Target: SRPBCC family protein, from Bacteria.

Target sequence: MATIRSHARVHRNADDVWKVIGDPTRIVQWFPGVTAVTVEDNIRTLTLAAGLPVFEEIVTLDNRMRRFQYRITGPLPVKYHLGTMDVIEDGEPGCLLMYSTEISPDPMAFVLDGVISEGIENLARMLNDHTEDER

Starting nanobody, numbered sequentially along the chain: QVQLQESGGGLVQAGGSLRLSCAASGSVSSNDIMGWYRQAPGKQRELVAVIFFVWTKIADSVKGRFTISRDNAKNTVYLQMDSLRPEDTAVYYCNADVLDPEDYDYWGQGTQVTVSS

Co-folded model of the target and the binder:
């Protein structure tokens, strides 16, 4: 069991940032390797490059706390997974993006640490410099 | 069951290159996590590189010098080691983490890499 965490500072209002983070379908815009996404009820289905599907359950989507949690239900080789994204107010305008994952086994944690770190950097860059779909 | 067979280790001078191979047999899916660990004498085993599907990760200590790749047709994972240093001297182990049936964690016998100054 491993805990991995990445963070980034965004120089925008937390509510505006949450419009992106709190929308489960927006992951295709910033997470490396995701080429398509659908959401039905509390199930998010991702398509990765080369066509690999990933099924996820939305566990928490709390607009008051600005917290989004999800778990991978298959077919990725995880024994346990809980992903957490938080948007935390930090000045005006300003917020801290936190992206943490509880995950097993350790090799999967190791590879996802790199992918998550790249994803949070893409997301912060998009939010600080450019926003394509919010305008 | 899964059997992993490493090859490609040996003695090399600093600055040299080696390519390790890990051939997998048995019930290994192309979607399973495979990777390389190493253990130097008197040290803990450490993760060196992992490959899963299209994603790879290389440990910071060897980033820029080591590369991991996979040939799915041969069910074989490679560790390309360039610009070798004496501190890379270790036994290198191949690992596969196969989730079905759950909790199986397979290791090869290890291959010695020795980097002389």
């Amino acid at each position: 069991m491993a805990t991995i965490r990445s963070h980034a500072r965004v120089h925008r209002n937390a509510d505006d940032v949450w419009k992106v983070i709190g929308d489960p379908t927006r992951i295709v815009q910033w997470f490396p390797g995701v080429t398509a996404v659908t959401v039905e009820d509390n199930i998010r289905t991702l398509t990765l490059a080369a066509g690999l599907p990933v099924f996820e359950e939305i566990v928490t989507l709390d607009n008051r706390m600005r917290r989004f949690q999800y778990r991978i239900t298959g077919p990725l080789p995880v024994k346990y997974h809980l992903g957490t994204m938080d948007v935390i107010e930090d000045g005006e305008p300003g917020c801290l993006l936190m992206y943490s994952t509880e995950i097993s086994p350790d090799p999967m944690a190791f590879v996802l640490d790199g992918v998550i770190s790249e994803g949070i950097e893409n997301l912060a860059r998009m939010l600080n410099d450019h926003t394509e779909d919010e305008r | 069951q899964v059997q992993l067979q490493e090859s490609g280790g040996g003695l090399v001078q600093a600055g040299g290159s080696l390519r390790l191979s890990c051939a997998a047999s048995g019930s290994v899916s192309s979607n399973d996590i495979m990777g390389w660990y190493r253990q130097a004498p008197g040290k803990q085993r450490e993760l060196v590189a992992v490959i899963f599907f299209v994603w790879t990760k290389i440990a910071d200590s060897v980033k820029g010098r080591f590369t991991i790749s996979r040939d799915n047709a041969k069910n074989t994972v490679y560790l390309q080691m360039d610009s070798l240093r004496p501190e890379d001297t270790a036994v290198y182990y191949c690992n596969a983490d196969v989730l079905d049936p759950e909790d199986y964690d397979y290791w090869g016998q290890g291959t010695q890499v020795t980097v002389s100054s």

All structures and binding outcomes were predicted in silico, and none was measured.

## Design 1

I33Y, F52Y and F53L were applied to the starting binder, the first incumbent. In CDR1, Ile33 had rested against the target's Pro77, Pro107 and Met108. In CDR2, Phe52 had met target Leu76, Pro77 and Met108, and Phe53 had covered Ala49, Ala50 and Leu52.

Predicted binding deteriorated, and the mutations were dropped. The complex could not be modelled reliably, leaving no contacts to explain the loss.

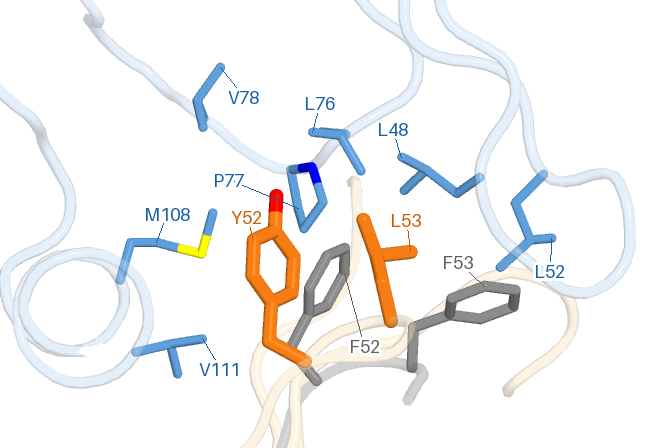
F52Y and F53L near target Leu52, Leu76, Pro77 and Met108, with old side chains in gray, new ones in orange and target residues in blue. In every panel, a dashed line is a polar contact in that particular model; the discussion ignores those that don't recur across predictions.

## Design 2

N31Y enlarged a CDR1 residue that only grazed the target's Leu52 and Pro77. F53R put a positive charge where phenylalanine had lain against target Ala49, Ala50 and Leu52.

One would expect this variant to bind more weakly than the incumbent, so it was discarded. Its placement on the target was uncertain. Arginine may have suited that nonpolar patch poorly, though the tyrosine could also have been responsible.

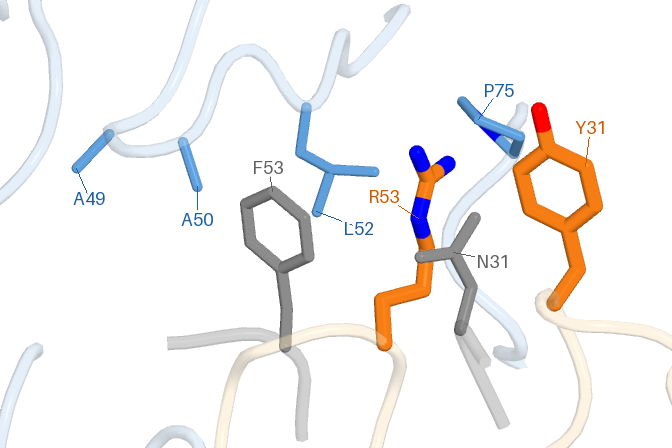
F53R and N31Y with target Ala49, Ala50, Leu52 and Pro75.

## Design 3

I33F and F52I exchanged an aliphatic and an aromatic side chain between two binder positions, both of which had touched the target's Pro77 and Met108.

The prediction placed the pair below the incumbent, which stayed. No dependable binding geometry emerged, so the cause was unclear, but preserving overall hydrophobicity had apparently not been enough.

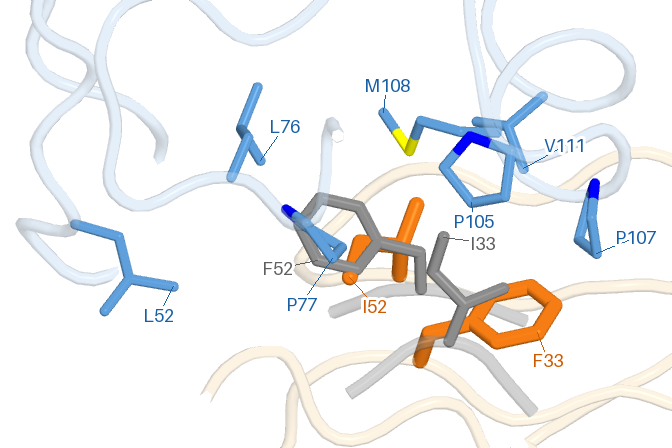
F52I and I33F with target Leu76, Pro77, Pro107 and Met108.

## Design 4

K57R changed a CDR2 lysine that lay along the target's helical Phe110, Val111 and Gly114 and formed a salt bridge with Asp113. L99D put an acid in CDR3, where leucine had contacted target Pro77 and Val78.

Modelled binding improved, and this design became the incumbent. Arg57 kept the lysine's contacts, fitted more closely against target Asp113 and added a hydrogen bond to the Phe110 backbone. Asp99 merely brushed target Pro75, Leu76 and Pro77. Arginine's guanidinium group can serve several hydrogen-bond partners at once, making it the likelier source of the gain, although it was not tested alone.

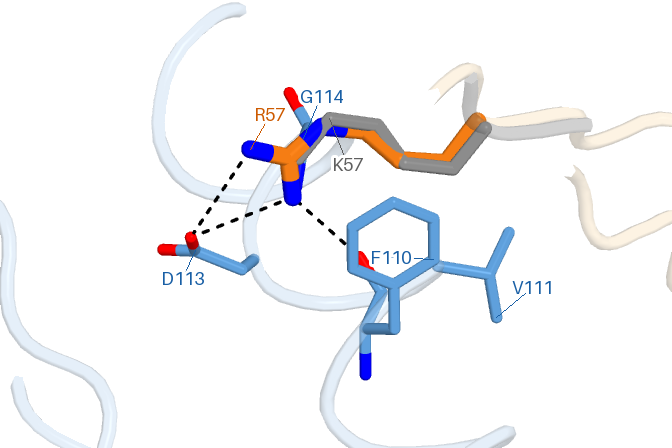
K57R with target Phe110, Val111, Asp113 and Gly114.

## Design 5

F52L removed the binder's ring beside target Leu76, Pro77 and Met108. R57M substituted a neutral chain for the arginine that bonded to the target's Asp113 and Phe110 backbone.

This variant was expected to bind far more weakly than the incumbent and was rejected. It had no trustworthy modelled position. Methionine cannot reproduce either of arginine's polar interactions, a plausible cost that could not be separated from that of F52L.

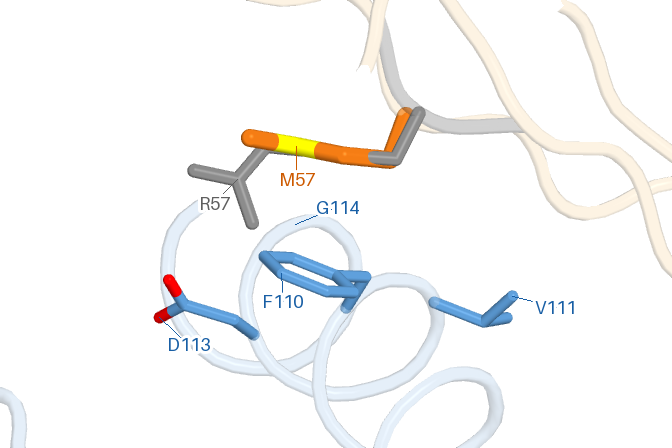
R57M with target Phe110, Val111, Asp113 and Gly114.

## Design 6

F53V shortened a binder residue that now spanned target Leu48, Ala49, Ala50 and Leu52. R57W placed an indole at the site of the salt bridge to target Asp113.

The computed result fell below the incumbent, and neither mutation was kept. The docking was too uncertain to interpret. As with methionine, the missing positive charge at position 57 may have mattered, but again a second mutation was present.

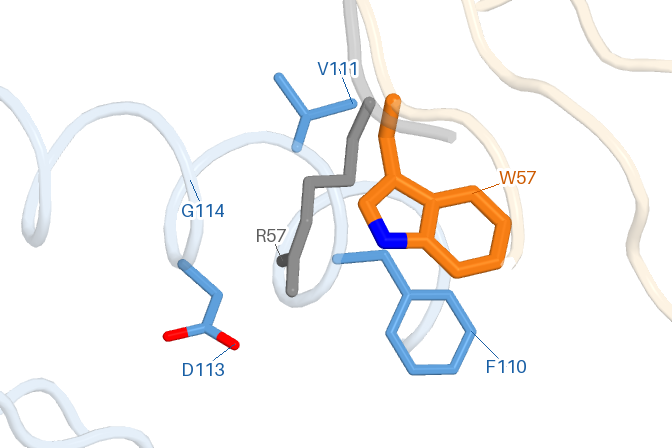
R57W with target Phe110, Val111, Asp113 and Gly114.

## Design 7

N31T and M34L altered CDR1, while D97N neutralized an acid in CDR3. Asn31 had skimmed the target's Leu52 and Pro77, Met34 had no lasting target contact, and Asp97 had lightly touched target Pro77, Pro105 and Pro107.

Predicted binding improved, and all three mutations were carried forward. Thr31 settled against target Leu52 and Asn97 against Pro105, while Leu34 still made no stable contact. The gain came despite the loss of a salt bridge from binder Asp103 to target Lys79. A methyl group beside leucine and a neutral amide beside proline may both have suited these nonpolar surroundings.

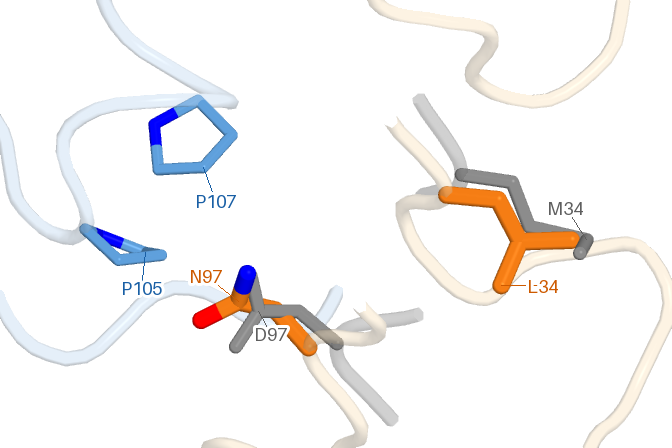
D97N and M34L with target Pro105 and Pro107.

## Design 8

D105E lengthened an acidic side chain in the binder's CDR3 by one methylene. The aspartate had made no consistent contact with the target.

One would expect the variant to bind more tightly than the incumbent, which it replaced. Glu105 had no regular partner either, and binder Trp55 lost contact with target Leu48. The contacts did not explain this gain.

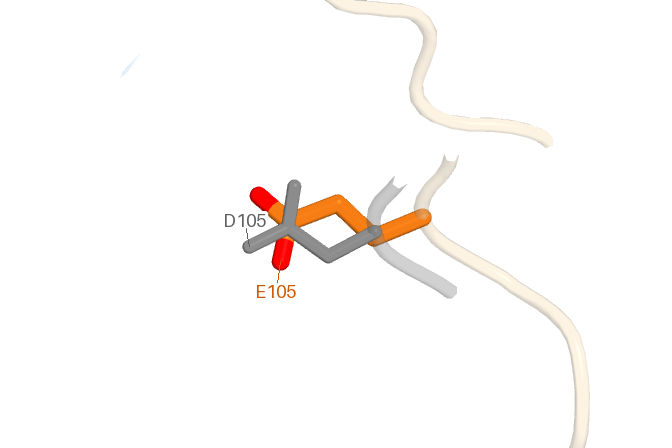
D105E, with no target residue close enough to be drawn.

## Design 9

F52Y added a hydroxyl to the binder ring that sat against target Leu76, Met108 and Val111. A59Q enlarged a CDR2 residue at the fringe of target Phe110.

The prediction put this design below the incumbent, and it was set aside. Tyr52 touched target Pro77 in place of Val111, while Gln59 remained peripheral. Binder Trp55 regained target Leu48 and Tyr104 formed a hydrogen bond to Lys79, but Asp99 lost Leu76. A hydroxyl may have been unwelcome on this greasy surface, consistent with design 1, though neither design isolated it.

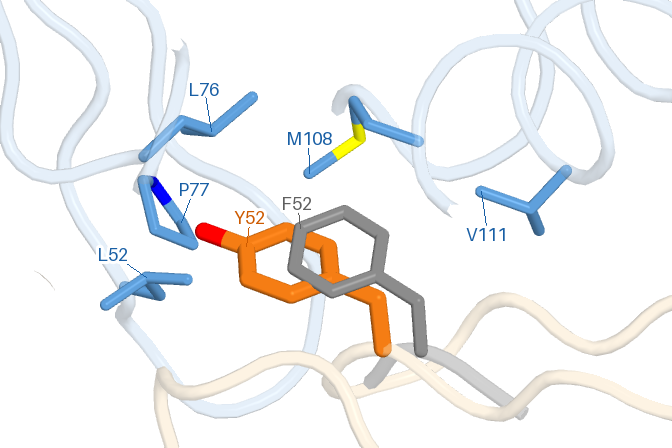
F52Y with target Leu76, Pro77, Met108 and Val111.

## Design 10

T31A trimmed the binder residue resting on target Leu52. N95E introduced a charge in CDR3, where asparagine had only just reached target Pro107.

Computed binding remained comparable, and the incumbent was retained. Ala31 still met target Leu52, and Glu95 stayed marginal to Pro107. A small side chain seemed sufficient for the contact at position 31.

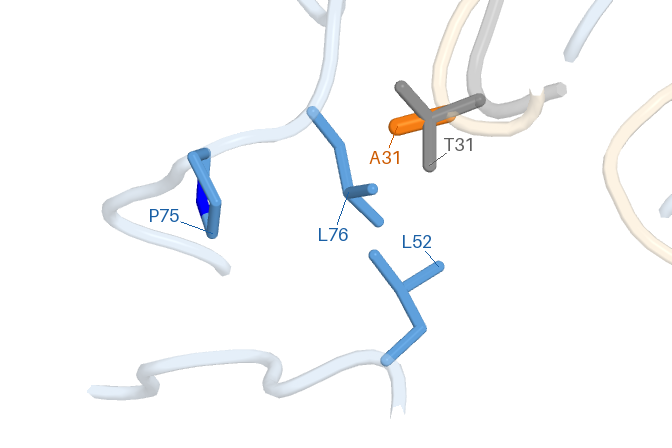
T31A with target Leu52, Pro75 and Leu76.

## Design 11

V50L extended a CDR2 valine nestled against the target's Pro107, Phe110 and Val111. D99W installed a large ring where aspartate now lay against target Leu76 and Pro77.

Much weaker binding was expected than for the incumbent, so both mutations were abandoned. Leu50 kept the valine's partners, and Trp99 added target Pro75. Target Val111 exchanged its contact with binder Arg57 for one with Trp55, and binder Asn97 shifted from target Pro105 to Pro107. The extra bulk at either site may have nudged the binder into a poorer fit.

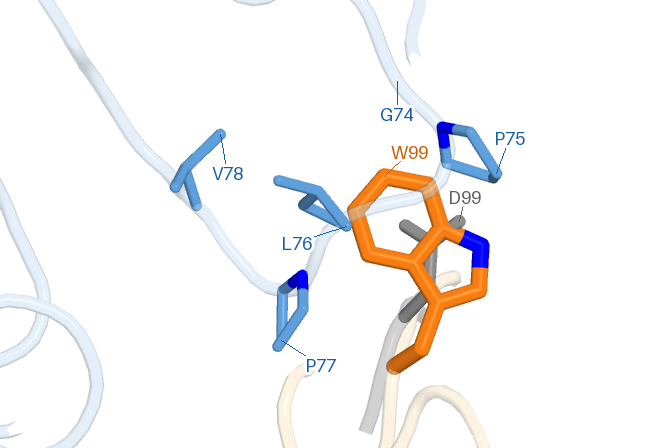
D99W with target Pro75, Leu76, Pro77 and Val78.

## Design 12

I33L, N97G and D99E changed three binder residues facing the target's prolines. Ile33 had contacted target Pro77, Pro107 and Met108, Asn97 had met Pro105, and Asp99 had met Leu76 and Pro77.

The modelled outcome was below the incumbent, which remained. Leu33 lost target Pro77, Gly97 had no stable contact, and Glu99 reached only Pro75. Binder Val50, Phe52 and Tyr104 lost target Pro107, Val111 and Lys79, respectively. This widespread loosening probably outweighed the gains of binder Trp55, which touched target Leu48 and hydrogen-bonded to the Pro32 backbone.

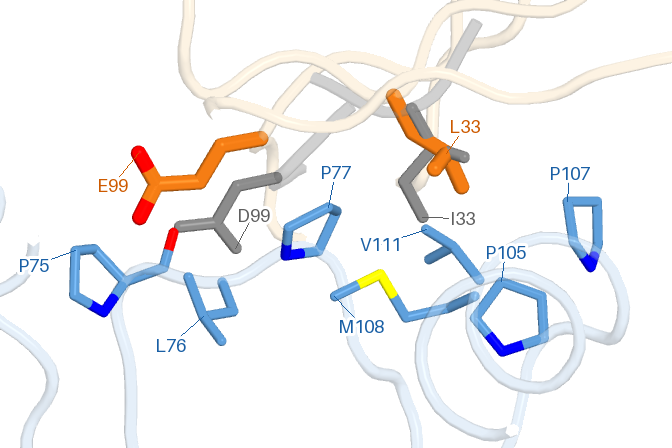
I33L and D99E with target Pro75, Pro77, Pro107 and Met108.

## Design 13

I58R replaced a hydrophobic CDR2 residue with a charged one. The isoleucine had made only glancing contact with the target's Phe110.

Predicted binding was essentially unchanged, and the mutation was not adopted. Arg58 was just as peripheral to target Phe110, which suggested that this side chain contributed little to the interface.

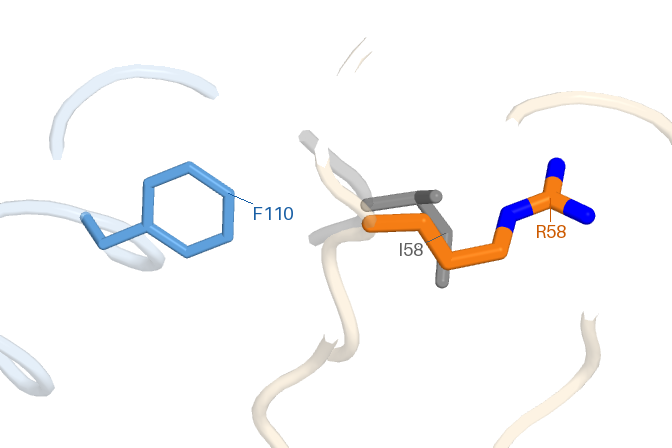
I58R with target Phe110.

## Design 14

F52V shrank the binder residue against target Leu76, Met108 and Val111. D99L restored the original leucine where aspartate had touched target Leu76 and Pro77.

One would expect this variant to bind about as tightly as the incumbent, which stayed. Val52 contacted target Pro77 and Met108, while Leu99 reached Pro77, Val78 and Pro105. Binder Ile33 gained target Pro105 and Trp55 exchanged Leu112 for Leu48, but Phe53 lost Ala49 and Arg57 fitted less closely against Asp113. The gains and losses may have cancelled.

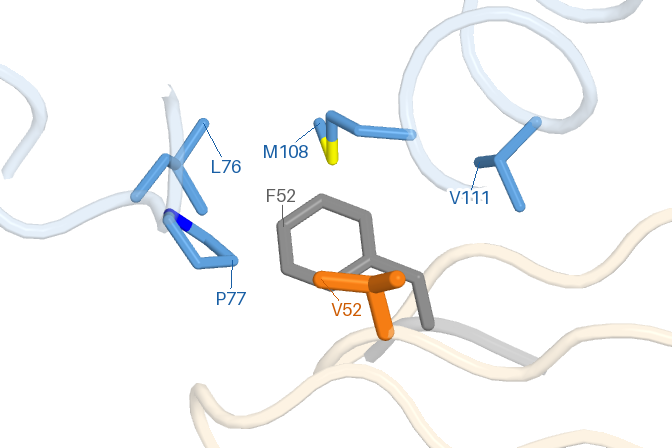
F52V with target Leu76, Pro77, Met108 and Val111.

## Design 15

I33V and F53L made two hydrophobic binder residues smaller. Ile33 had lain against target Pro77, Pro107 and Met108, and Phe53 against Leu48, Ala49 and Leu52.

The prediction ranked the pair above the incumbent, and both mutations were kept. Val33 preserved its predecessor's contacts, whereas Leu53 retained only target Leu52. Binder Trp55 picked up target Leu48, and Asp99 lost Pro77. The smaller residues may have let neighboring side chains settle better. F53L had also appeared in design 1, so its effect might have depended on the accompanying mutations.

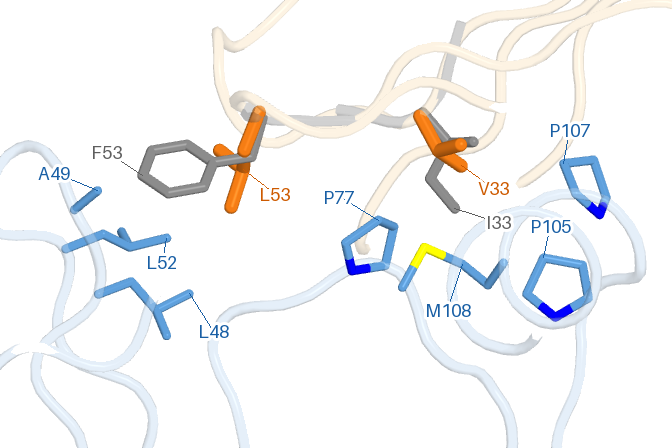
I33V and F53L with target Leu48, Leu52, Pro77, Pro107 and Met108.

## Design 16

V33W, F52V and I58V redistributed bulk across the binder. Val33 had contacted target Pro77, Pro107 and Met108, Phe52 had covered Leu76, Pro77, Met108 and Val111, and Ile58 had grazed Phe110.

Modelled binding remained comparable, leaving the incumbent in place. Trp33 kept the same partners, Val52 held only target Met108 and Val111, and Val58 stayed marginal. Binder Thr31 moved from target Leu52 to Pro75 and Leu53 gained Leu48 and Leu76, while Asn97 lost Pro105 and Asp99 lost Leu76. The indole may have compensated for the missing ring at 52, although a similar exchange had fared worse in design 3.

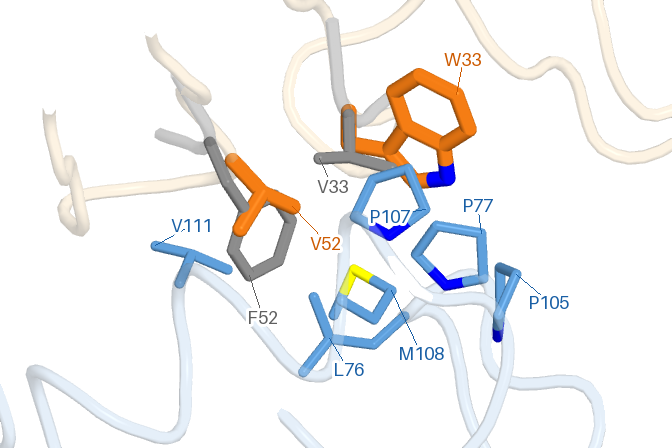
F52V and V33W with target Leu76, Pro77, Pro107, Met108 and Val111.

## What the predictions favored

Design 15 was the best overall, with a confidently modelled interface and far better predicted binding than the start. It carried N31T, I33V, M34L, F53L, K57R, D97N, L99D and D105E.

Final sequence: QVQLQESGGGLVQAGGSLRLSCAASGSVSSTDVLGWYRQAPGKQRELVAVIFLVWTRIADSVKGRFTISRDNAKNTVYLQMDSLRPEDTAVYYCNANVDDPEDYEYWGQGTQVTVSS

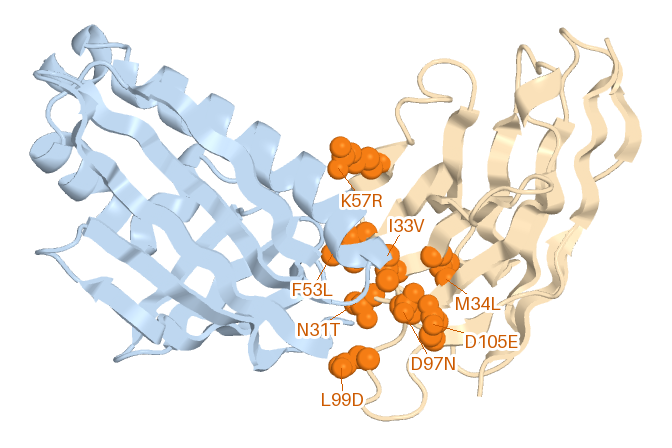
The whole final complex, with the target in pale blue, the binder in pale orange and side chains that differ from the start as orange spheres.

The predictions favored a largely nonpolar binder surface. Val33, Val50 and Phe52 covered the target's Leu76–Pro77 loop and helical Pro107, Met108, Phe110 and Val111, supported by framework Tyr37 and Leu47. Binder Leu53 and the small Thr31 met target Leu52, while Trp55 lay against Leu48 and Val115. The main polar anchor was binder Arg57, bonded to target Asp113 and the Phe110 backbone. At the edge, binder Asn97 met target Pro105, Asp99 met Leu76, and Tyr104 met Lys79.

Fit appeared to matter more than size, since valine at 52 was tolerated alongside leucine at 99 or tryptophan at 33. Position 58 accepted quite different side chains. The models argued against removing the positive charge at 57, placing tyrosine at 52 or arginine at 53, and enlarging 50 and 99 together. Each of those cautions rested on combined mutations, so none established the cost of a single residue.